The surface this binder came to cover was a stretch of helices, bordered by loops and strands, on Prp, a ribosomal processing cysteine protease from Bacillota. The binder was a 93-residue minibinder. Every structure and every effect on binding here was a computer's prediction, and none was measured.

The target's sequence was: MIHVRVKRAGGMISRVTVSGHAGSAPKGEDLICSAVSALVQTFYFSLQRLLQLDVNADVRDGYLAVSIPAEIQAETEAKVALLANSMLVGLEEIDRSYPGFLKVSEE

The binder started as: GSSESLFAAFDGNDDEAEKLAKIVEKLNEALLKALDELEDLGGSLEELKEYFKKYVKELSDNTDDFSPEEQQILLRFVNAAFAALLAALEDSS

Computed backbone of the complex, before any changes:
């Protein structure tokens, strides 16, 4: 099972953590890992390229974390929230289409 | 069912994940631009809907490299992200 955890500080997303594996499961489960990775990486690259934020990524086997700078302008916070919601909607659609492979939670 | 196989087109993992990531990044760029225009225009949801329809059409016209199944998956992501945008804007007003 893949776990996506969203951490907030002062109402703004501060960190997104993806952990676990679809494992050596059938091809459909491998596609789920690929789709989750694409959505989370796109969130990271959108923050970096489109908003020019200094975001950090920590990547290990079965683990990906994206950390967002704590002090950003209010205008930029609204844009971060929009991009995060774009990612979360995609993850929720995966979970709806393939129940039991993905869990999204907030801390 | 084909709709339940939303991500079946990504069995070529790294290459397909990169294609999806590029499409979603373009969607994110359009959402940010729509947010800026909406703030300038005073928050008209109908204008935002029309802007989003134009963006979806432009994206559909520029997906020559994607199969029909991949285009359908892209449109589902785009529609879902737009719904999230509308919900976020309603909460902020």
């Amino acid at each position: 099972m893949i776990h996506v955890r969203v951490k907030r500080a002062g109402g703004m997303i501060s960190r997104v953590t993806v952990s676990g594996h679809a494992g050596s499961a059938p091809k459909g489960e491998d596609l789920i890992c690929s789709a989750v990775s694409a959505l989370v990486q796109t969130f990271y690259f959108s923050l970096q390229r489109l908003l020019q934020l200094d975001v950090n990524a920590d990547v290990r086997d079965g683990y990906l974390a994206v950390s967002i700078p704590a002090e950003i302008q209010a205008e930029t916070e609204a844009k971060v929230a929009l991009l995060a919601n774009s990612m979360l909607v995609g993850l929720e659609e995966i979970d709806r289409s393939y129940p039991g492979f993905l869990k999204v939670s907030e801390e | 069912g084909s709709s339940e196989s939303l991500f079946a087109a990504f069995d070529g993992n790294d290459d397909e994940a990169e294609k999806l990531a590029k499409i979603v990044e373009k969607l994110n760029e359009a959402l940010l631009k729509a947010l800026d225009e909406l703030e300038d225009l005073g928050g008209s949801l109908e204008e935002l809907k029309e802007y989003f329809k134009k963006y979806v059409k432009e994206l559909s016209d520029n997906t020559d490299d994607f199969s029909p199944e991949e285009q359908q998956i892209l449109l589902r992501f785009v529609n879902a992200a737009f719904a999230a945008l509308l919900a976020a804007l309603e909460d902020s007003s």

Throughout, the swapped residues belonged to the binder, and the residues they touched belonged to the target.

The first candidate put serine in place of Glu25, isoleucine in place of Glu29 and methionine in place of Leu32, all on the first helix. The starting design had no reliable placement, so their contacts were unknown. With these swaps, the target was predicted to find the binder a looser partner. The placement stayed uncertain, leaving no contacts to explain why.

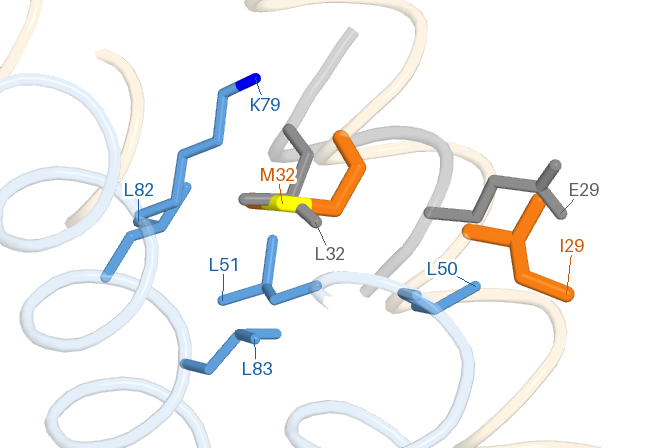
Methionine in place of Leu32 and isoleucine in place of Glu29, with old side chains gray, new ones orange and target residues, including Leu50, Leu51 and Leu83, blue. These views use one predicted model apiece and draw its polar contacts as dashes; the discussion ignores those that don't recur across predictions.

Again from the unplaced starting design came methionine in place of Ala21, leucine in place of Val24 and methionine in place of Glu25. These made predicted binding stronger, and this became the best design so far. Met21 lay against Gln41, Thr42 and Phe45; Leu24 against Ala38, Leu39 and Thr42; and Met25 against Thr42, Phe45, Ser46 and Leu50. Together they probably gave the helix a hydrophobic face to dock with.

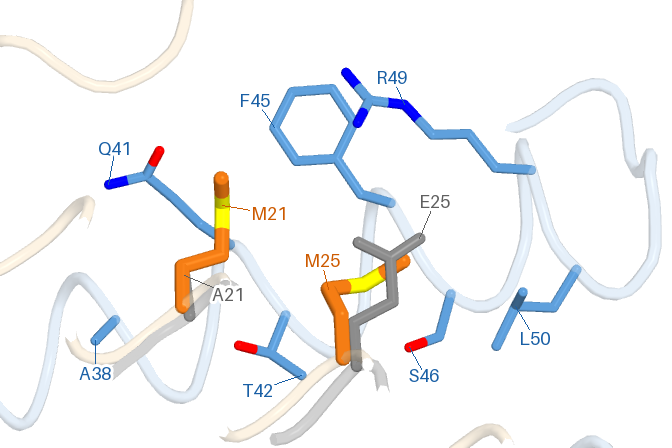
Methionines in place of Glu25 and Ala21, with the target's Gln41, Thr42, Phe45 and Leu50.

In the binder's leading loop came asparagine in place of Ser3, leucine in place of Phe7 and serine in place of Asp11. Ser3 had no lasting contact, Phe7 rested on Gln41, and Asp11 grazed Asp30 and Cys33. Expected affinity was conserved, and the swaps were dropped. None of the new residues held a contact, suggesting a loosely attached loop.

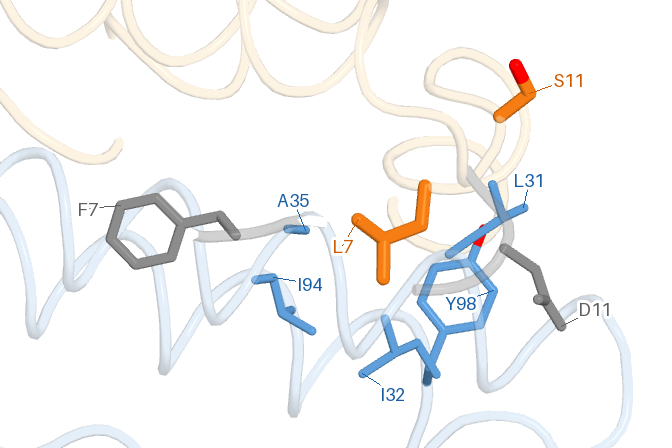
Leucine in place of Phe7 and serine in place of Asp11, old binder overlaid on the new pose, with the target's Leu31, Ile32 and Tyr98.

Next came tryptophan in place of Leu6, which touched Tyr44 and Val59, arginine in place of the lightly engaged Asp11, and proline in place of Ala17, which touched Ser34. Computed against the best design so far, the outcome was flat. The pose shifted: Trp6 reached Leu39, Gly90 and Glu93, Arg11 held nothing, and Pro17 only brushed Ser34. Gains and losses may have cancelled.

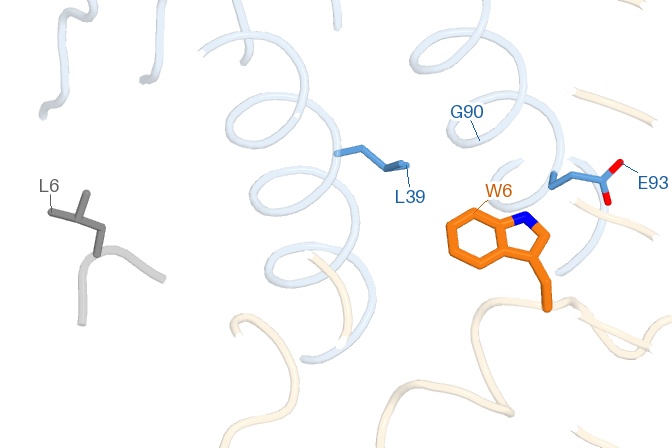
Tryptophan in place of Leu6, old binder overlaid on the new pose, with the target's Leu39, Gly90 and Glu93.

Tyrosines then went in place of Phe10, which lay on Val18, Gly62 and Leu64, and of Asp11, beside Asp30 and Cys33. The modelled binder was likely on par with the best design so far. Tyr10 traded Val18 for Tyr63 and Tyr11 hydrogen-bonded to Asp30's backbone, but the binder's Asn13 lost its bond to Ser34, perhaps an even exchange.

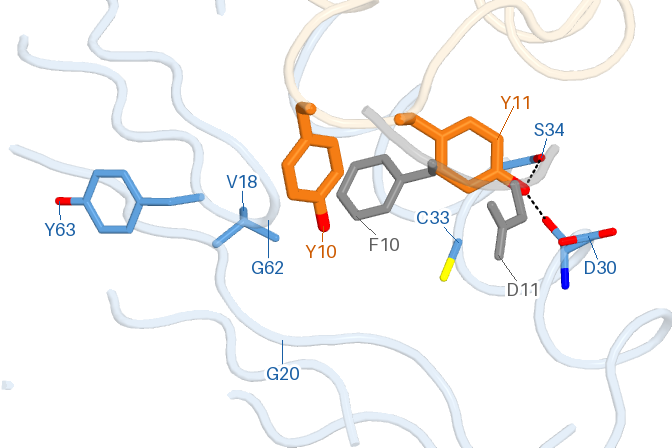
Tyrosines in place of Phe10 and Asp11, old binder overlaid on the new pose, with the target's Asp30, Cys33 and Tyr63.

On the third helix, lysine went in place of Arg76, which hydrogen-bonded to Ser97. This candidate was predicted to associate as readily as the best design so far, so arginine stayed. Lysine kept that bond and lay against Glu93, suggesting that either long, positive side chain could serve.

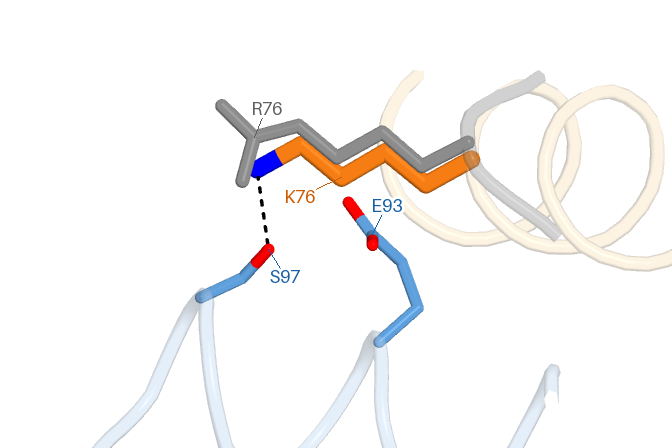
Lysine in place of Arg76, with the target's Glu93 and Ser97.

Then came phenylalanine in place of Ala8, which had no regular partner, methionine in place of Leu20, which touched Ala38, and glutamine in place of Ala81, which skimmed Ser86 and Val89. The target was predicted to find this a tighter partner, and all three were kept. Phe8 made no lasting contact, but Met20 spread across Leu31, Ala35 and Ala38, and Gln81 hydrogen-bonded to Ser86. The longer reach of either could have helped.

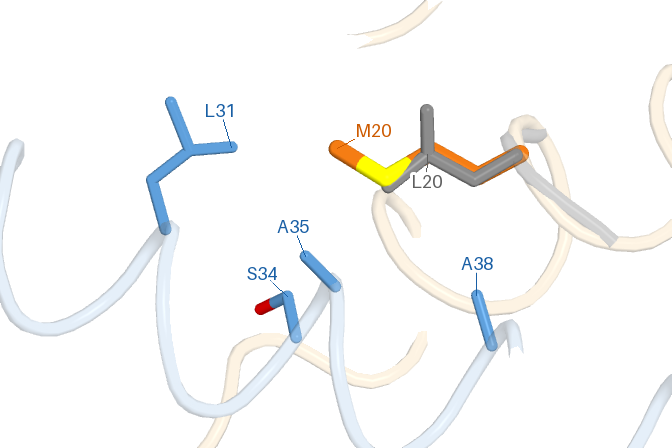
Methionine in place of Leu20, with the target's Leu31, Ala35 and Ala38.

The next candidate had asparagine in place of Leu35, which met Leu82, glycine in place of Ala80, which met Val89, and leucine in place of Ala83, which had no regular partner. Predicted binding was no different, and none was retained. Asn35 still met Leu82, Gly80 grazed Val89, and Leu83 of the binder stayed free, so these positions seemed tolerant.

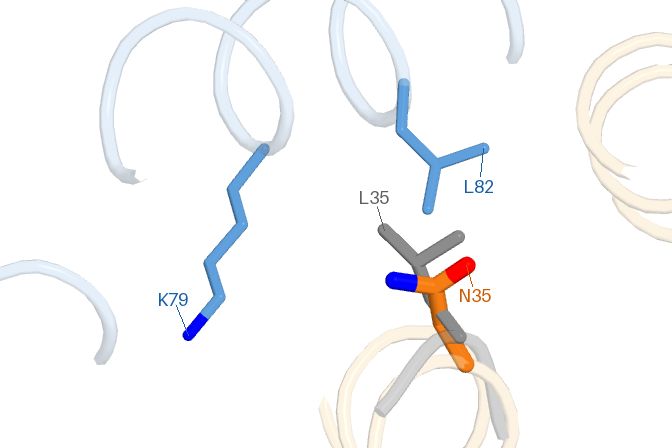
Asparagine in place of Leu35, with the target's Lys79 and Leu82.

Asparagine in place of Ser3, which now brushed Arg49, was tried alone. It left expected affinity unchanged and was set aside. Asn3 merely brushed Phe45, so this end of the chain probably contributed little.

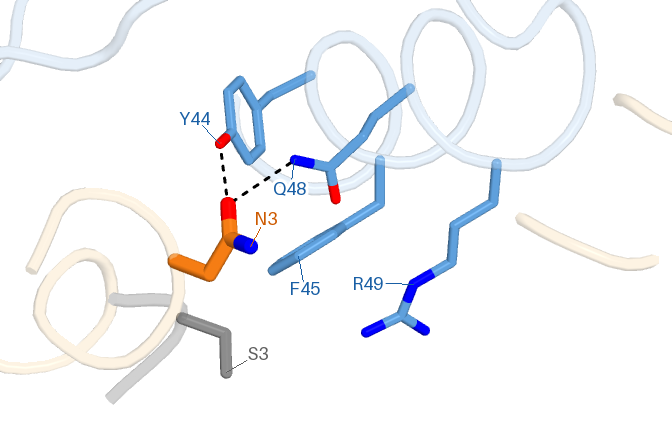
Asparagine in place of Ser3, with the target's Phe45 and Arg49.

Another single swap put leucine in place of Ile73, which rested on Leu31. The computed outcome was positive for binding, giving a new best design so far. Leucine touched the same residue, so the contacts did not explain the gain, though leucine generally suits a helix better.

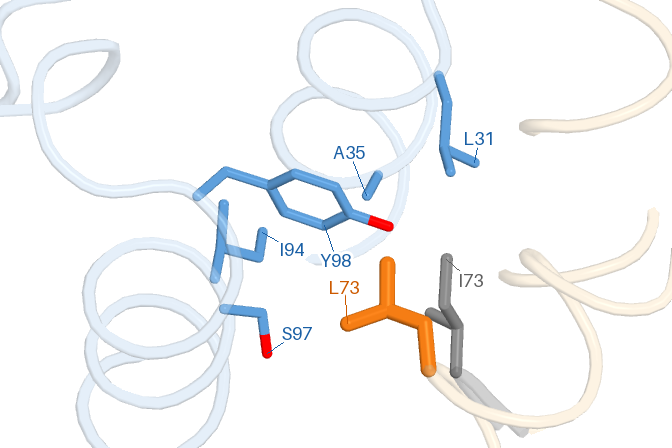
Leucine in place of Ile73, with the target's Leu31, Ile94 and Tyr98.

Leucine then went in place of Ala17, histidine in place of Met20 and tyrosine in place of Ala80. The old residues touched Ser34, the Ala35 and Ala38 pair, and Glu93, respectively. The modelled binder was likely looser than the best design so far. Leu17 reached Ala38 and Tyr80 added Val89, but His20 lost its hold, and the binder's Arg76 lost its bond to Ser97. Polar histidine may have suited the alanine patch poorly.

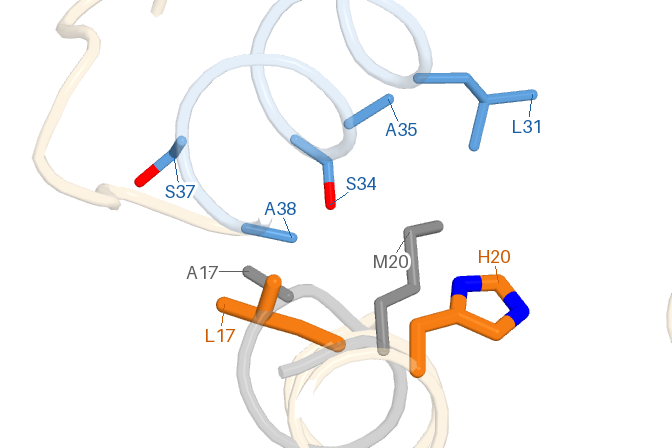
Leucine in place of Ala17 and histidine in place of Met20, with the target's Ser34, Ala35 and Ala38.

Serine was tried alone in place of Asp11, which by now hydrogen-bonded to His21 and Gly28's backbone and touched Lys27. The candidate was predicted to associate just as readily, and aspartate stayed. Ser11 touched only Cys33, suggesting that those loop bonds were dispensable.

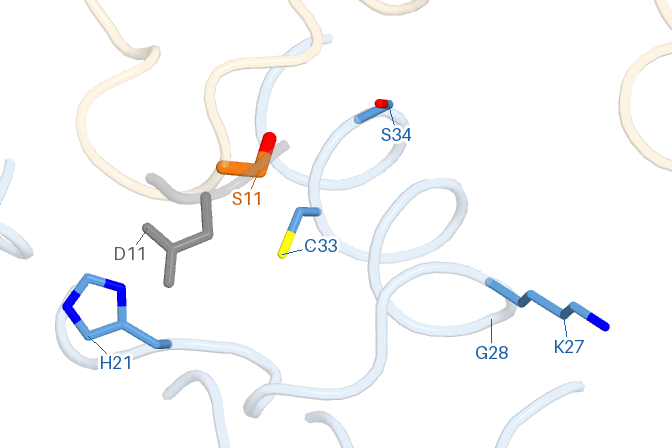
Serine in place of Asp11, with the target's His21, Lys27, Gly28 and Cys33.

Next came leucine in place of Phe7, which lay on Gln41, leucine in place of the unengaged Glu16, and valine in place of Ala17, which lay on Ser34. The target was predicted to find this a tighter partner, and it became the best design so far. Leu7 made a backbone hydrogen bond to Gln41 and added Tyr44, Phe45 and Leu64. Leu16 met Ser34, and Val17 covered Ser34, Ser37 and Ala38. Broader packing probably helped, though Leu7 had appeared earlier in a candidate that gained nothing.

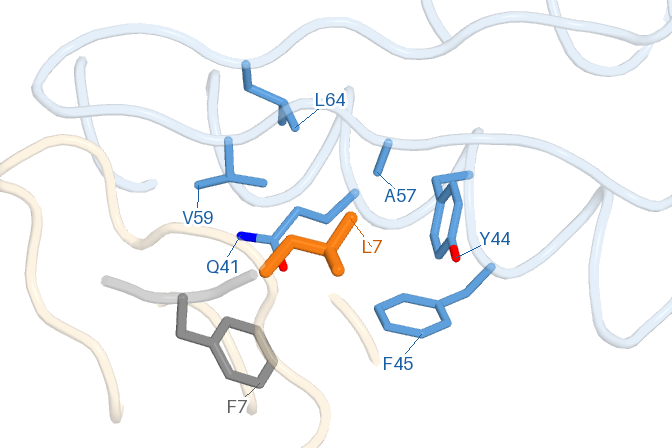
Leucine in place of Phe7, old binder overlaid on the new pose, with the target's Gln41, Tyr44, Phe45 and Leu64.

Glutamine then went in place of Leu24, which sat on Ala38, Leu39 and Thr42, and aspartate in place of Arg76, which touched Glu93 and bonded to Ser97. These made predicted binding far weaker. Gln24 kept its neighbours and hydrogen-bonded to Thr42, but brought a polar group into a largely hydrophobic spot. Asp76 lost the Ser97 bond and set a negative charge beside Glu93. Either could have been costly.

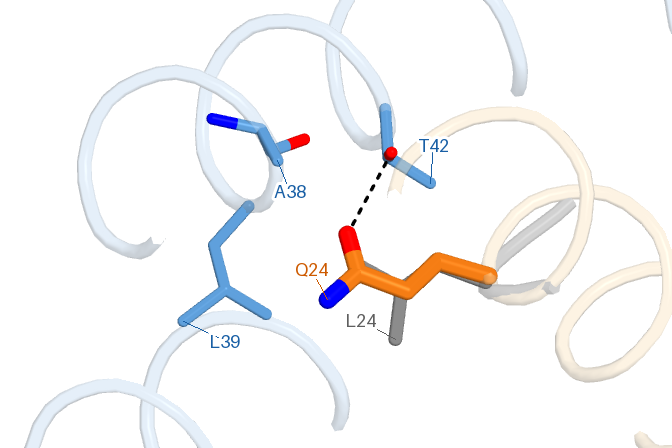
Glutamine in place of Leu24, with the target's Ala38, Leu39 and Thr42.

Another candidate had tyrosine in place of Leu6, phenylalanine in place of Leu73 and arginine in place of Gln81. The old residues grazed Gln41, touched Leu31 and touched Ser86, respectively. Expected affinity was compromised. Yet Phe73 added Ala35, Ile94 and Tyr98, Arg81 bonded to Ser86, and Tyr6 brushed Asp61. The binder's Phe10 and Val17 lost contacts, so the extra bulk may have disturbed the fit elsewhere.

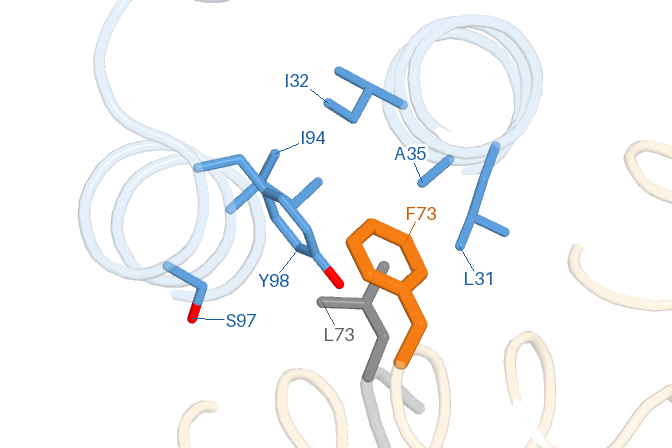
Phenylalanine in place of Leu73, with the target's Leu31, Ala35, Ile94 and Tyr98.

Then came alanine in place of Leu24, over Ala38, Leu39 and Thr42; phenylalanine in place of Leu32, over Leu50, Leu51, Lys79 and Leu83; and lysine in place of Ala80, over Glu93. The computed outcome was negative for binding. Lys80 formed a salt bridge with Glu93 and Phe32 kept the same neighbours, but Ala24 retained only Thr42. That lost packing may have outweighed the new charge pair.

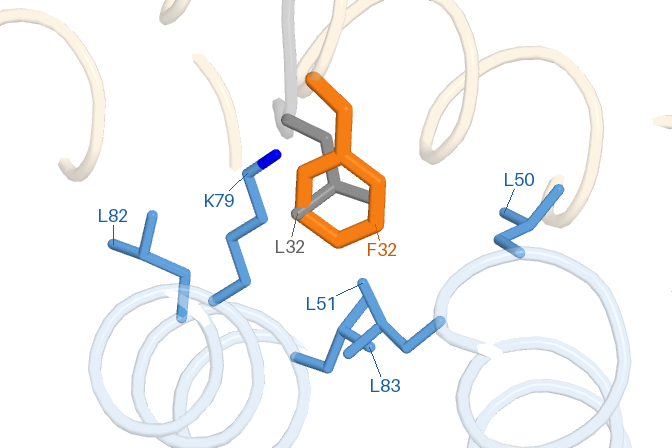
Phenylalanine in place of Leu32, with the target's Leu50, Leu51, Lys79 and Leu83.

Valine was then tried in place of Leu32, on that same patch, with isoleucine in place of Phe77, which lay on Leu39, Gly90, Glu93 and Ile94. The modelled binder was likely tighter than the best design so far, and both swaps stayed. Val32 kept the three leucines, Ile77 kept all its neighbours, and the binder's Leu31 reached the target's Leu83. Smaller side chains may have let the helices settle more snugly.

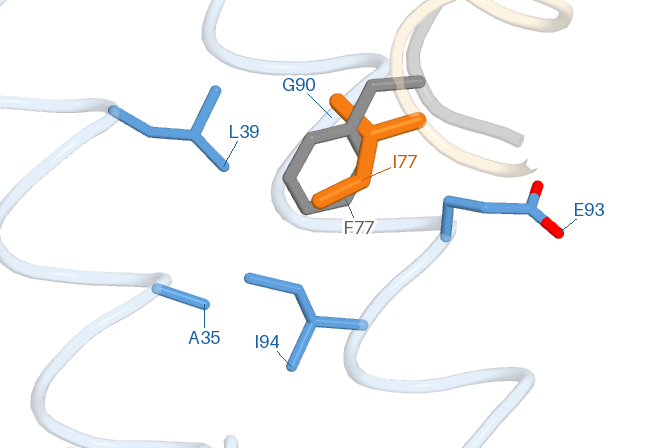
Isoleucine in place of Phe77, with the target's Leu39, Gly90, Glu93 and Ile94.

That candidate was the best overall, with a confidently modelled interface and predicted binding far better than at the start. It carried Leu7, Phe8, Leu16, Val17, Met20, Met21, Leu24, Met25, Val32, Leu73, Ile77 and Gln81.

Its sequence was: GSSESLLFAFDGNDDLVEKMMKILMKLNEALVKALDELEDLGGSLEELKEYFKKYVKELSDNTDDFSPEEQQLLLRIVNAQFAALLAALEDSS

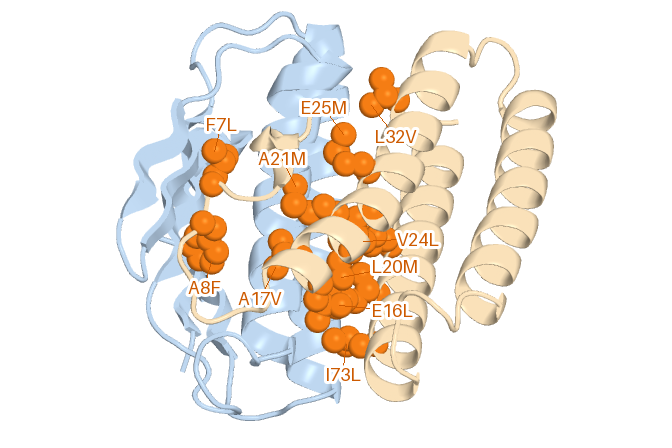
The whole final complex, target pale blue and binder pale orange, with side chains that differ from the start as orange spheres.

So what did this target want? The predictions favored a hydrophobic stripe on the binder's first helix: valine at 17, methionine at 20, 21 and 25, and leucine at 24, covering the target from Ser34 to Leu50, then compact valine at 32 against Leu50, Leu51 and Leu83. On the third helix they favored leucine at 73 against the target's Leu31, isoleucine at 77 against Leu39 and Ile94, a positive side chain at 76 near Glu93 and Ser97, and glutamine at 81 bonding to Ser86. The leading loop added hydrophobic packing at 7, 8 and 10, while 3 and 11 tolerated change.

The things to avoid were less certain, since they came in groups: polar residues at 20 or 24, alanine at 24, a negative charge at 76, and large rings at 32, 73 or 80. Extra contacts alone did not ensure better predicted binding.